# Nanobody variants against a Paenibacillaceae DUF559 domain-containing protein

Target sequence: MDHRFETAYERMMEKALADSSSERKRRLLEKAQAEKTMLANVWWPAVGHLDDLHPEYEMADFKGGTRFADYAYLPPLPFRLIVEIDGFGPHWRDVSRWKFADDLQRQNHLLIEGWNILRFAFDDINEKPRRCQRSLLMGLAKWGGMLKTGQLALDVYDPFGKKDAV

Starting nanobody: QVQLQESGGGLVQPGGSLRLSCAASGSILFISSMGWYRQAPGKQREQVATIYYPGTTDYADSVKGRFTISRDNAKNTVYLQMNSLKPEDTAVYYCNARFLTVDSELQDSWGQGTQVTVSS

Predicted complex (target, then binder):
């Protein structure tokens, strides 16, 4: 495991735990291994740092209650992104048909509220991490509003020089 | 095809400065990082400095405070400003980039390297 990754991960988790509700703290600790695996296999190899990434991001739901996203990415850029890790089998909670329907409505509400969303199957994170990395980078390029065919991404990422259809 | 072209290496005295450039060209959709590595004779290649999307930088401890990585979006170029050079900085310096092509293929590319020699 990359030493720089471990240091960045520890800093991110310390920040997240320091100012968290007790429910968020519980979720951070319960889900730490799966959520760390996504960072190690997908996010870190693709992006190279964990700045502006918020694990178990707490937000209001439509009914005035609280809901959590596995990750929110909130860079100083004109977009925001939810990243979800979807499990299958005994490592994730069993899915009833009611829970499945609720999950779909949750996603619809996030989209209506203006979130961008990426969802990765836990098996893909372990077995096909480069496919996940590709999807992540394509999303970042498009949602940054700077995607430009045939040009260096550093140029197309200029927040003041946005010219391309993405 | 994506091509990385380094320039700016050379011979310099201790305490001097050099500025390396790395220009990227080709069918690039998105670059997630660009950086500099170096390799001295008989040693393993080591990371020197990297700039990551959307702007975070990372430096090897041995060069912190002396080297600065930056980018020029208009020229598709990343720079390494090397100040207070020491004989220990003598190496071949390689540019590296991680990117998506316009065909959405994830690739890593390396330049051919540029020699930096620090001696009296």

The site on this DUF559 protein combines helical residues, notably P45 to V47 and a stretch from R130 to G144, with loop residues such as H49, L77 and M146. It offers hydrophobic surface alongside several arginines. Numbering is sequential along each chain and follows no antibody scheme.

All structures and binding changes here are computed predictions, not measurements. Each design modifies the working design, the best so far, and is compared with it.

## P54M

P54, in the binder's CDR2, rests against target L77. Predicted binding strength for the P54M variant is lower than for the working design. The model cannot place it reliably. Proline's ring may hold the loop in a shape that flexible methionine does not maintain.

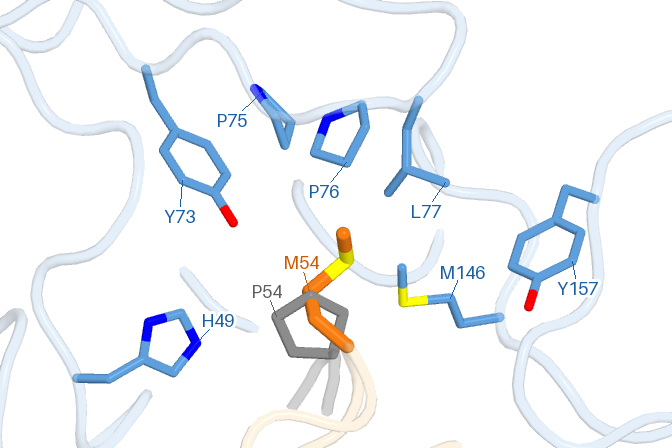
P54M near target H49, P76 and L77, with the old side chain gray, the new one orange and target residues blue. These views use one predicted model apiece and draw its polar contacts as dashes; the text follows the consensus of the predictions, so the two can differ.

## Y52D

Y52, also in CDR2, hydrogen-bonds to target R4 and lies against G48 and H49. With Y52D, the modelled complex seems far more loosely bound. No dependable pose emerges. Aspartate could in principle pair with arginine, but it is probably too short to replace the ring's coverage.

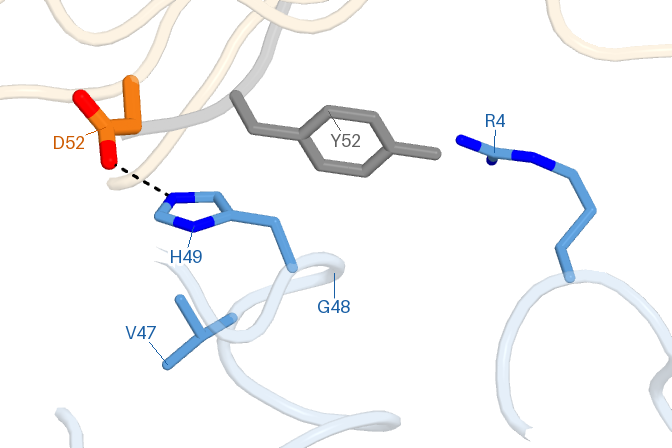
Y52D beside target R4, G48 and H49.

## I28T

I28, in CDR1, touches target L152. For the binder carrying I28T, predicted association is disfavored relative to the working design. Its placement is uncertain, though smaller, polar threonine is plausibly a poorer neighbor for leucine.

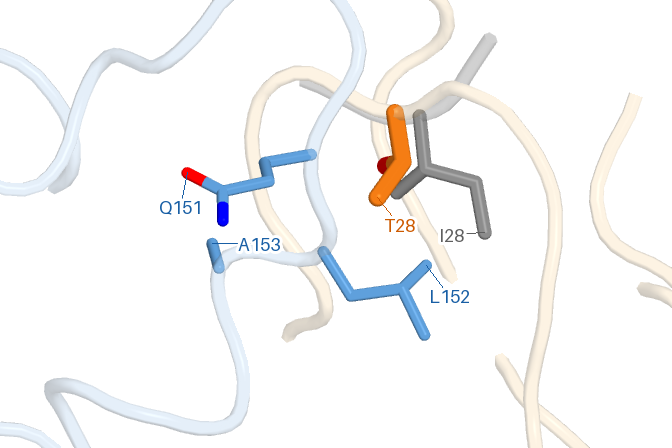
I28T beside target Q151, L152 and A153.

## P54I

This change puts a branched side chain in place of the proline that meets target L77. P54I is predicted to be a setback. Isoleucine still reaches L77, but the pose moves, and binder Y53 loses both its backbone hydrogen bond to target H49 and its contact with L140. As with methionine, greasiness seems no substitute for proline's constraint on the loop.

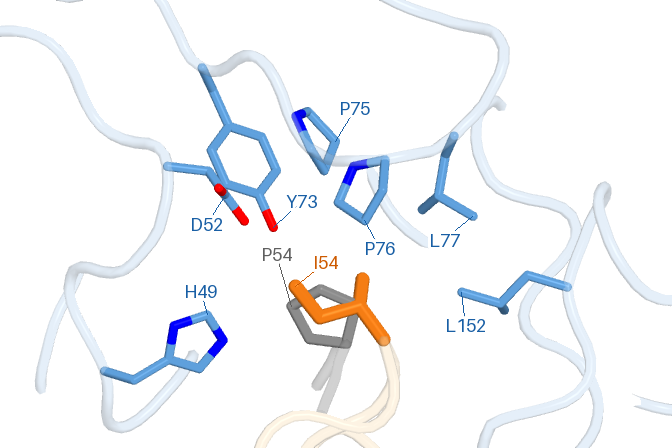
P54I near target H49, Y73 and L77.

## F30I+S32T+V102I

In CDR1, F30 covers target L137, L140 and A141, while S32 hydrogen-bonds to the A46 backbone and touches L137. V102, in CDR3, has no lasting partner. The combination weakens predicted affinity for the target. The model finds no convincing arrangement. Losing the ring or crowding the serine's position could be responsible, but the effects cannot be separated.

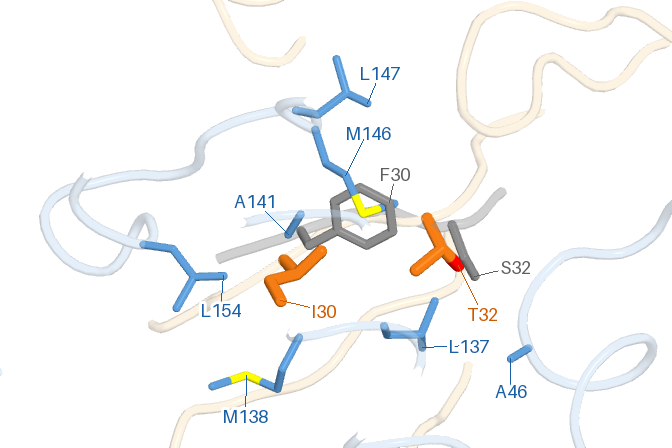
F30I and S32T near target A46, L137 and A141.

## L100V

L100, in CDR3, sits against target R134, L137 and M138. Computed binding strength for L100V falls below that of the working design. The pose is unresolved; valine, one carbon smaller, may not span this patch of helix.

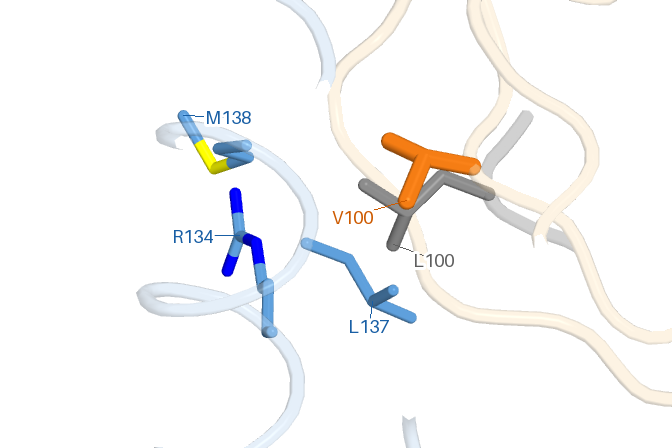
L100V facing target R134, L137 and M138.

## G55D

G55, in CDR2, makes no consistent contact with the target. With G55D, the complex is predicted to be more tightly bound, and this becomes the working design. The pose shifts, yet aspartate finds no regular partner either. Contacts do not explain the gain, which might come from loop shape.

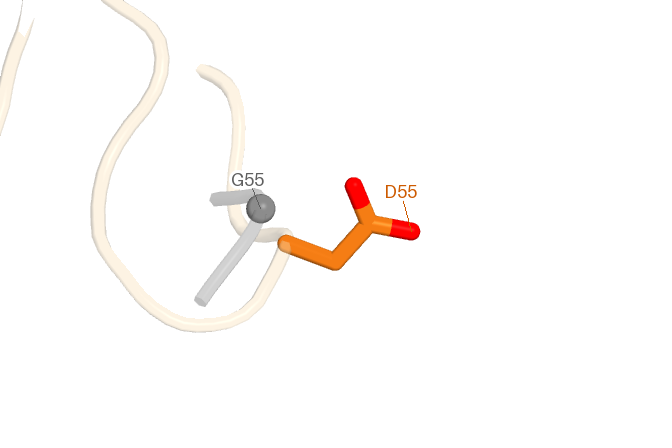
G55D, with no target residue close enough to draw.

## Y53F+V102Y+E105D

Y53, in CDR2, bonds through its backbone to target H49 and now touches L140 and M146. In CDR3, V102 has no stable contact and E105 forms a salt bridge with target R134. For the binder carrying all three changes, modelled association is favored, so they enter the working design.

In a shifted pose, F53 keeps its predecessor's contacts and adds target L77 and G144. Y102 meets L152 and makes a backbone hydrogen bond with R134, while D105 gives up the salt bridge and leans on R130. Binder T101 also gains a backbone hydrogen bond with R134, and binder L106 trades target Q133 for A46 and L137. Dropping a hydroxyl may suit the hydrophobic surroundings of position 53, but no single change can be credited.

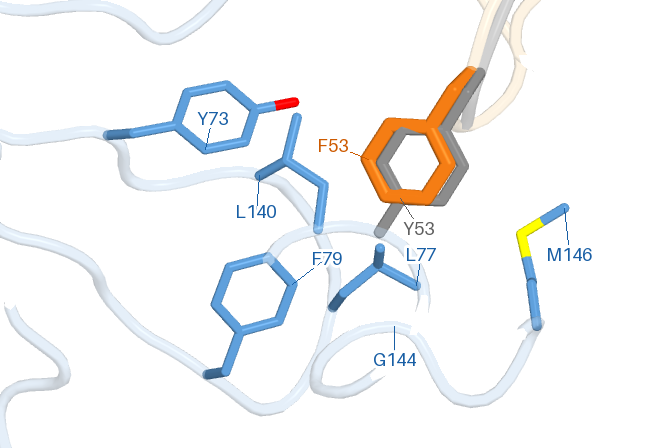
Y53F among target L77, L140, G144 and M146.

## Y52T+Y102K

Y52 lies against target G48 and H49, and Y102 engages R134 and L152. Y52T+Y102K is predicted to be a major setback. T52 touches target V47 and H49, K102 holds no steady partner, and hydrogen bonds from binder L29, N73 and N76 to target K148 disappear. Losing either ring could be costly, and lysine may be unwelcome near R134.

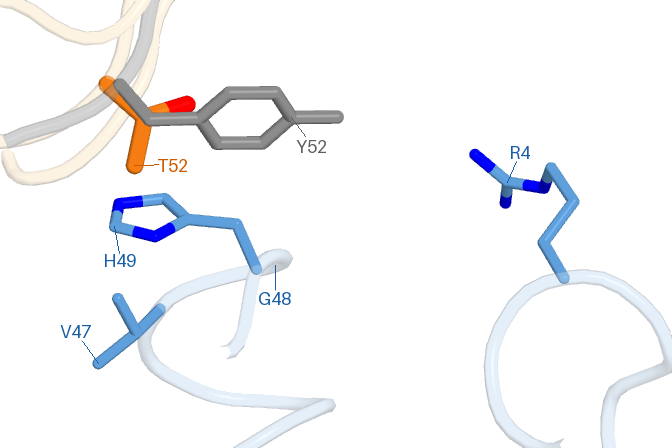
Y52T beside target V47, G48 and H49.

## L106P

L106, in CDR3, contacts target A46 and L137. L106P lowers computed affinity for the target. Proline keeps L137 but exchanges A46 for Q133 and R134, and binder L29 and R98 gain contacts. These do not explain the decline; proline may restrict CDR3 awkwardly.

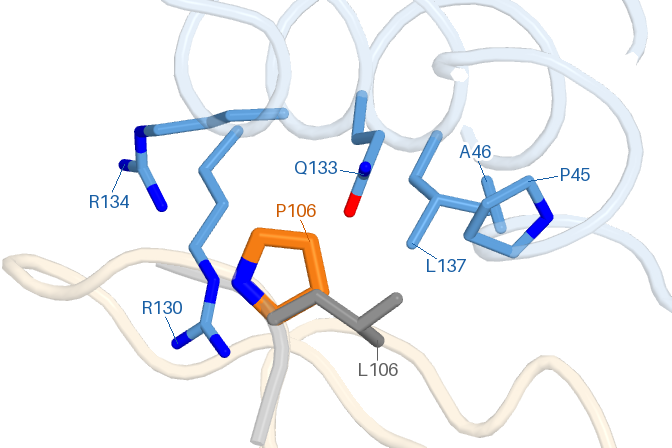
L106P near target A46, Q133, R134 and L137.

## F53L

F53 nestles among target L77, L140, G144 and M146, with its backbone bonded to H49. Predicted binding strength for F53L is far lower than for the working design. The model settles on no trustworthy pose. Leucine is hydrophobic too, so the pocket seems to need the size or flatness of a ring.

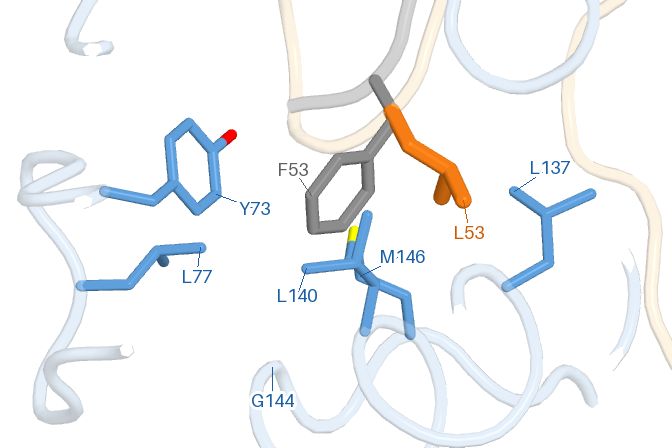
F53L among target L77, L140, G144 and M146.

## Y52F+R98H+S104R

Y52 covers target G48 and H49. In CDR3, R98 hydrogen-bonds to the target's P45 backbone, and S104 makes a backbone hydrogen bond with R134. With these changes, the modelled complex seems more loosely bound. F52 keeps both contacts, but H98 has no regular partner and R104 brushes target M138 instead of R134. The pose moves and the K148 bonds go. The lost CDR3 hydrogen bonds are a plausible, unisolated cause.

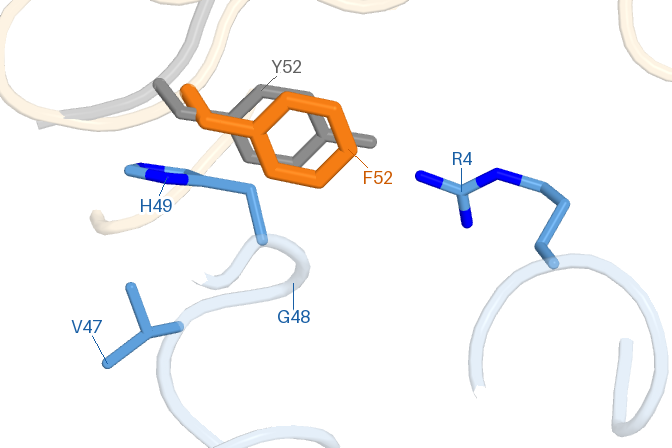
Y52F beside target R4, V47, G48 and H49.

## Y52F+L106F

Y52 meets target G48 and H49, while L106 meets A46 and L137. For the binder carrying both phenylalanines, predicted association is strongly disfavored. Both keep those partners, and F106 adds a backbone hydrogen bond with target R130. Elsewhere, binder S32 leaves target L137 and bonds to K148 break, although other contacts form. The contacts hardly explain so large a drop; either the missing hydroxyl or the extra bulk might contribute.

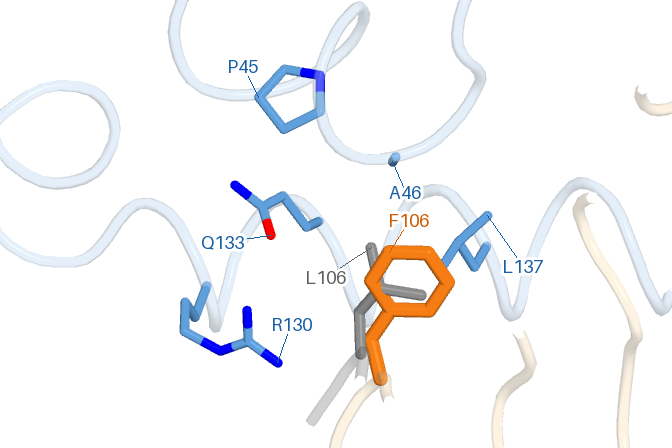
L106F near target A46, R130 and L137.

## F99G+L100I

In CDR3, F99 has no persistent target contact, and L100 rests on R134, L137 and M138. F99G+L100I is a predicted improvement and joins the working design. G99 stays out of contact and I100 keeps the same partners. Binder L106 gains target P45, and framework N73 gains M146. The K148 bonds vanish here too, so they appear dispensable. Glycine may relax the loop, or isoleucine may fit better.

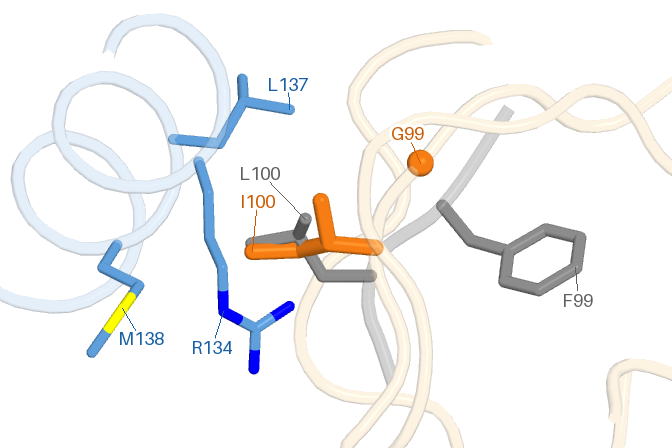
F99G and L100I near target R134, L137 and M138.

## I100A

I100 spans target R134, L137 and M138. I100A sharply weakens predicted affinity. Alanine only grazes R134 and L137 and no longer reaches M138. A restored salt bridge between binder D105 and target R134 does not compensate. Together with L100V, this suggests the patch needs a side chain about as large as leucine.

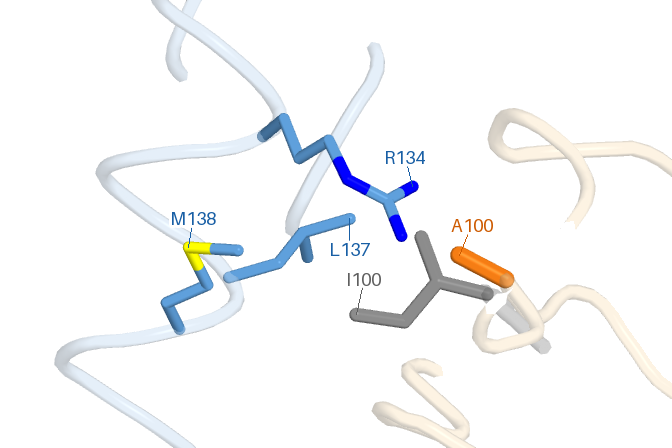
I100A facing target R134, L137 and M138.

## F53S+D58V

F53 fills the pocket at target L77, L140, G144 and M146, and D58, also in CDR2, forms a salt bridge with R4. Computed binding strength for F53S+D58V is far below that of the working design. The pose shifts, S53 retains only the backbone bond to H49, and V58 has no steady partner. An emptied pocket would agree with F53L, but the lost salt bridge may share the blame.

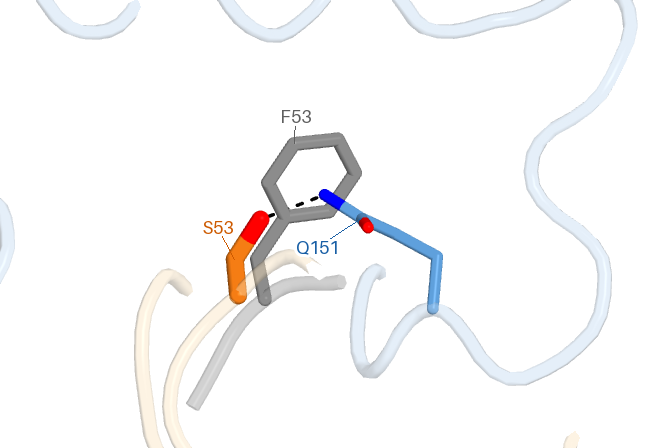
F53S, with the old binder laid onto the new pose and target Q151 drawn.

## The final design

The best design carries Y53F+G55D+F99G+L100I+V102Y+E105D. It is predicted to bind far better than the start, with a confidently modelled interface.

Final nanobody: QVQLQESGGGLVQPGGSLRLSCAASGSILFISSMGWYRQAPGKQREQVATIYFPDTTDYADSVKGRFTISRDNAKNTVYLQMNSLKPEDTAVYYCNARGITYDSDLQDSWGQGTQVTVSS

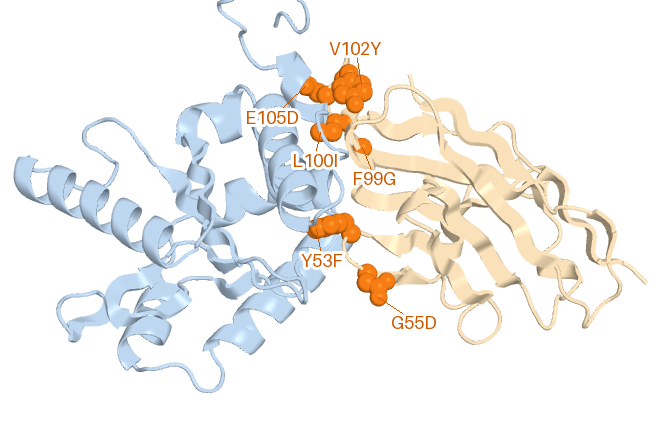
The final complex, with the target pale blue, the binder pale orange and side chains that differ from the start as orange spheres.

## What the predictions favor

The predictions favor two hydrophobic anchors on the binder: an aromatic ring at 53, in the pocket of target L77, L140, G144 and M146, and isoleucine or leucine at 100, against target R134, L137 and M138. Around them, they favor tyrosine at 52 over target G48 and H49, proline at 54 beside L77, and leucine at 106 beside A46. Aspartate at 55 helps without a direct contact.

Other binder residues look worth keeping, though they were changed only in combinations. F30 covers target L137, A141 and M146; S32 and R98 hydrogen-bond to the backbone of target A46 and P45, respectively; D58 pairs with target R4; and Y102 ends up hydrogen-bonded to target Q151. Binder T101 and S104 make backbone hydrogen bonds with target R134.

The changes to avoid are shrinking either anchor, replacing P54, and putting a small polar residue at 52 or proline at 106. New contacts alone are a poor guide, since several variants gain them and still lose predicted affinity.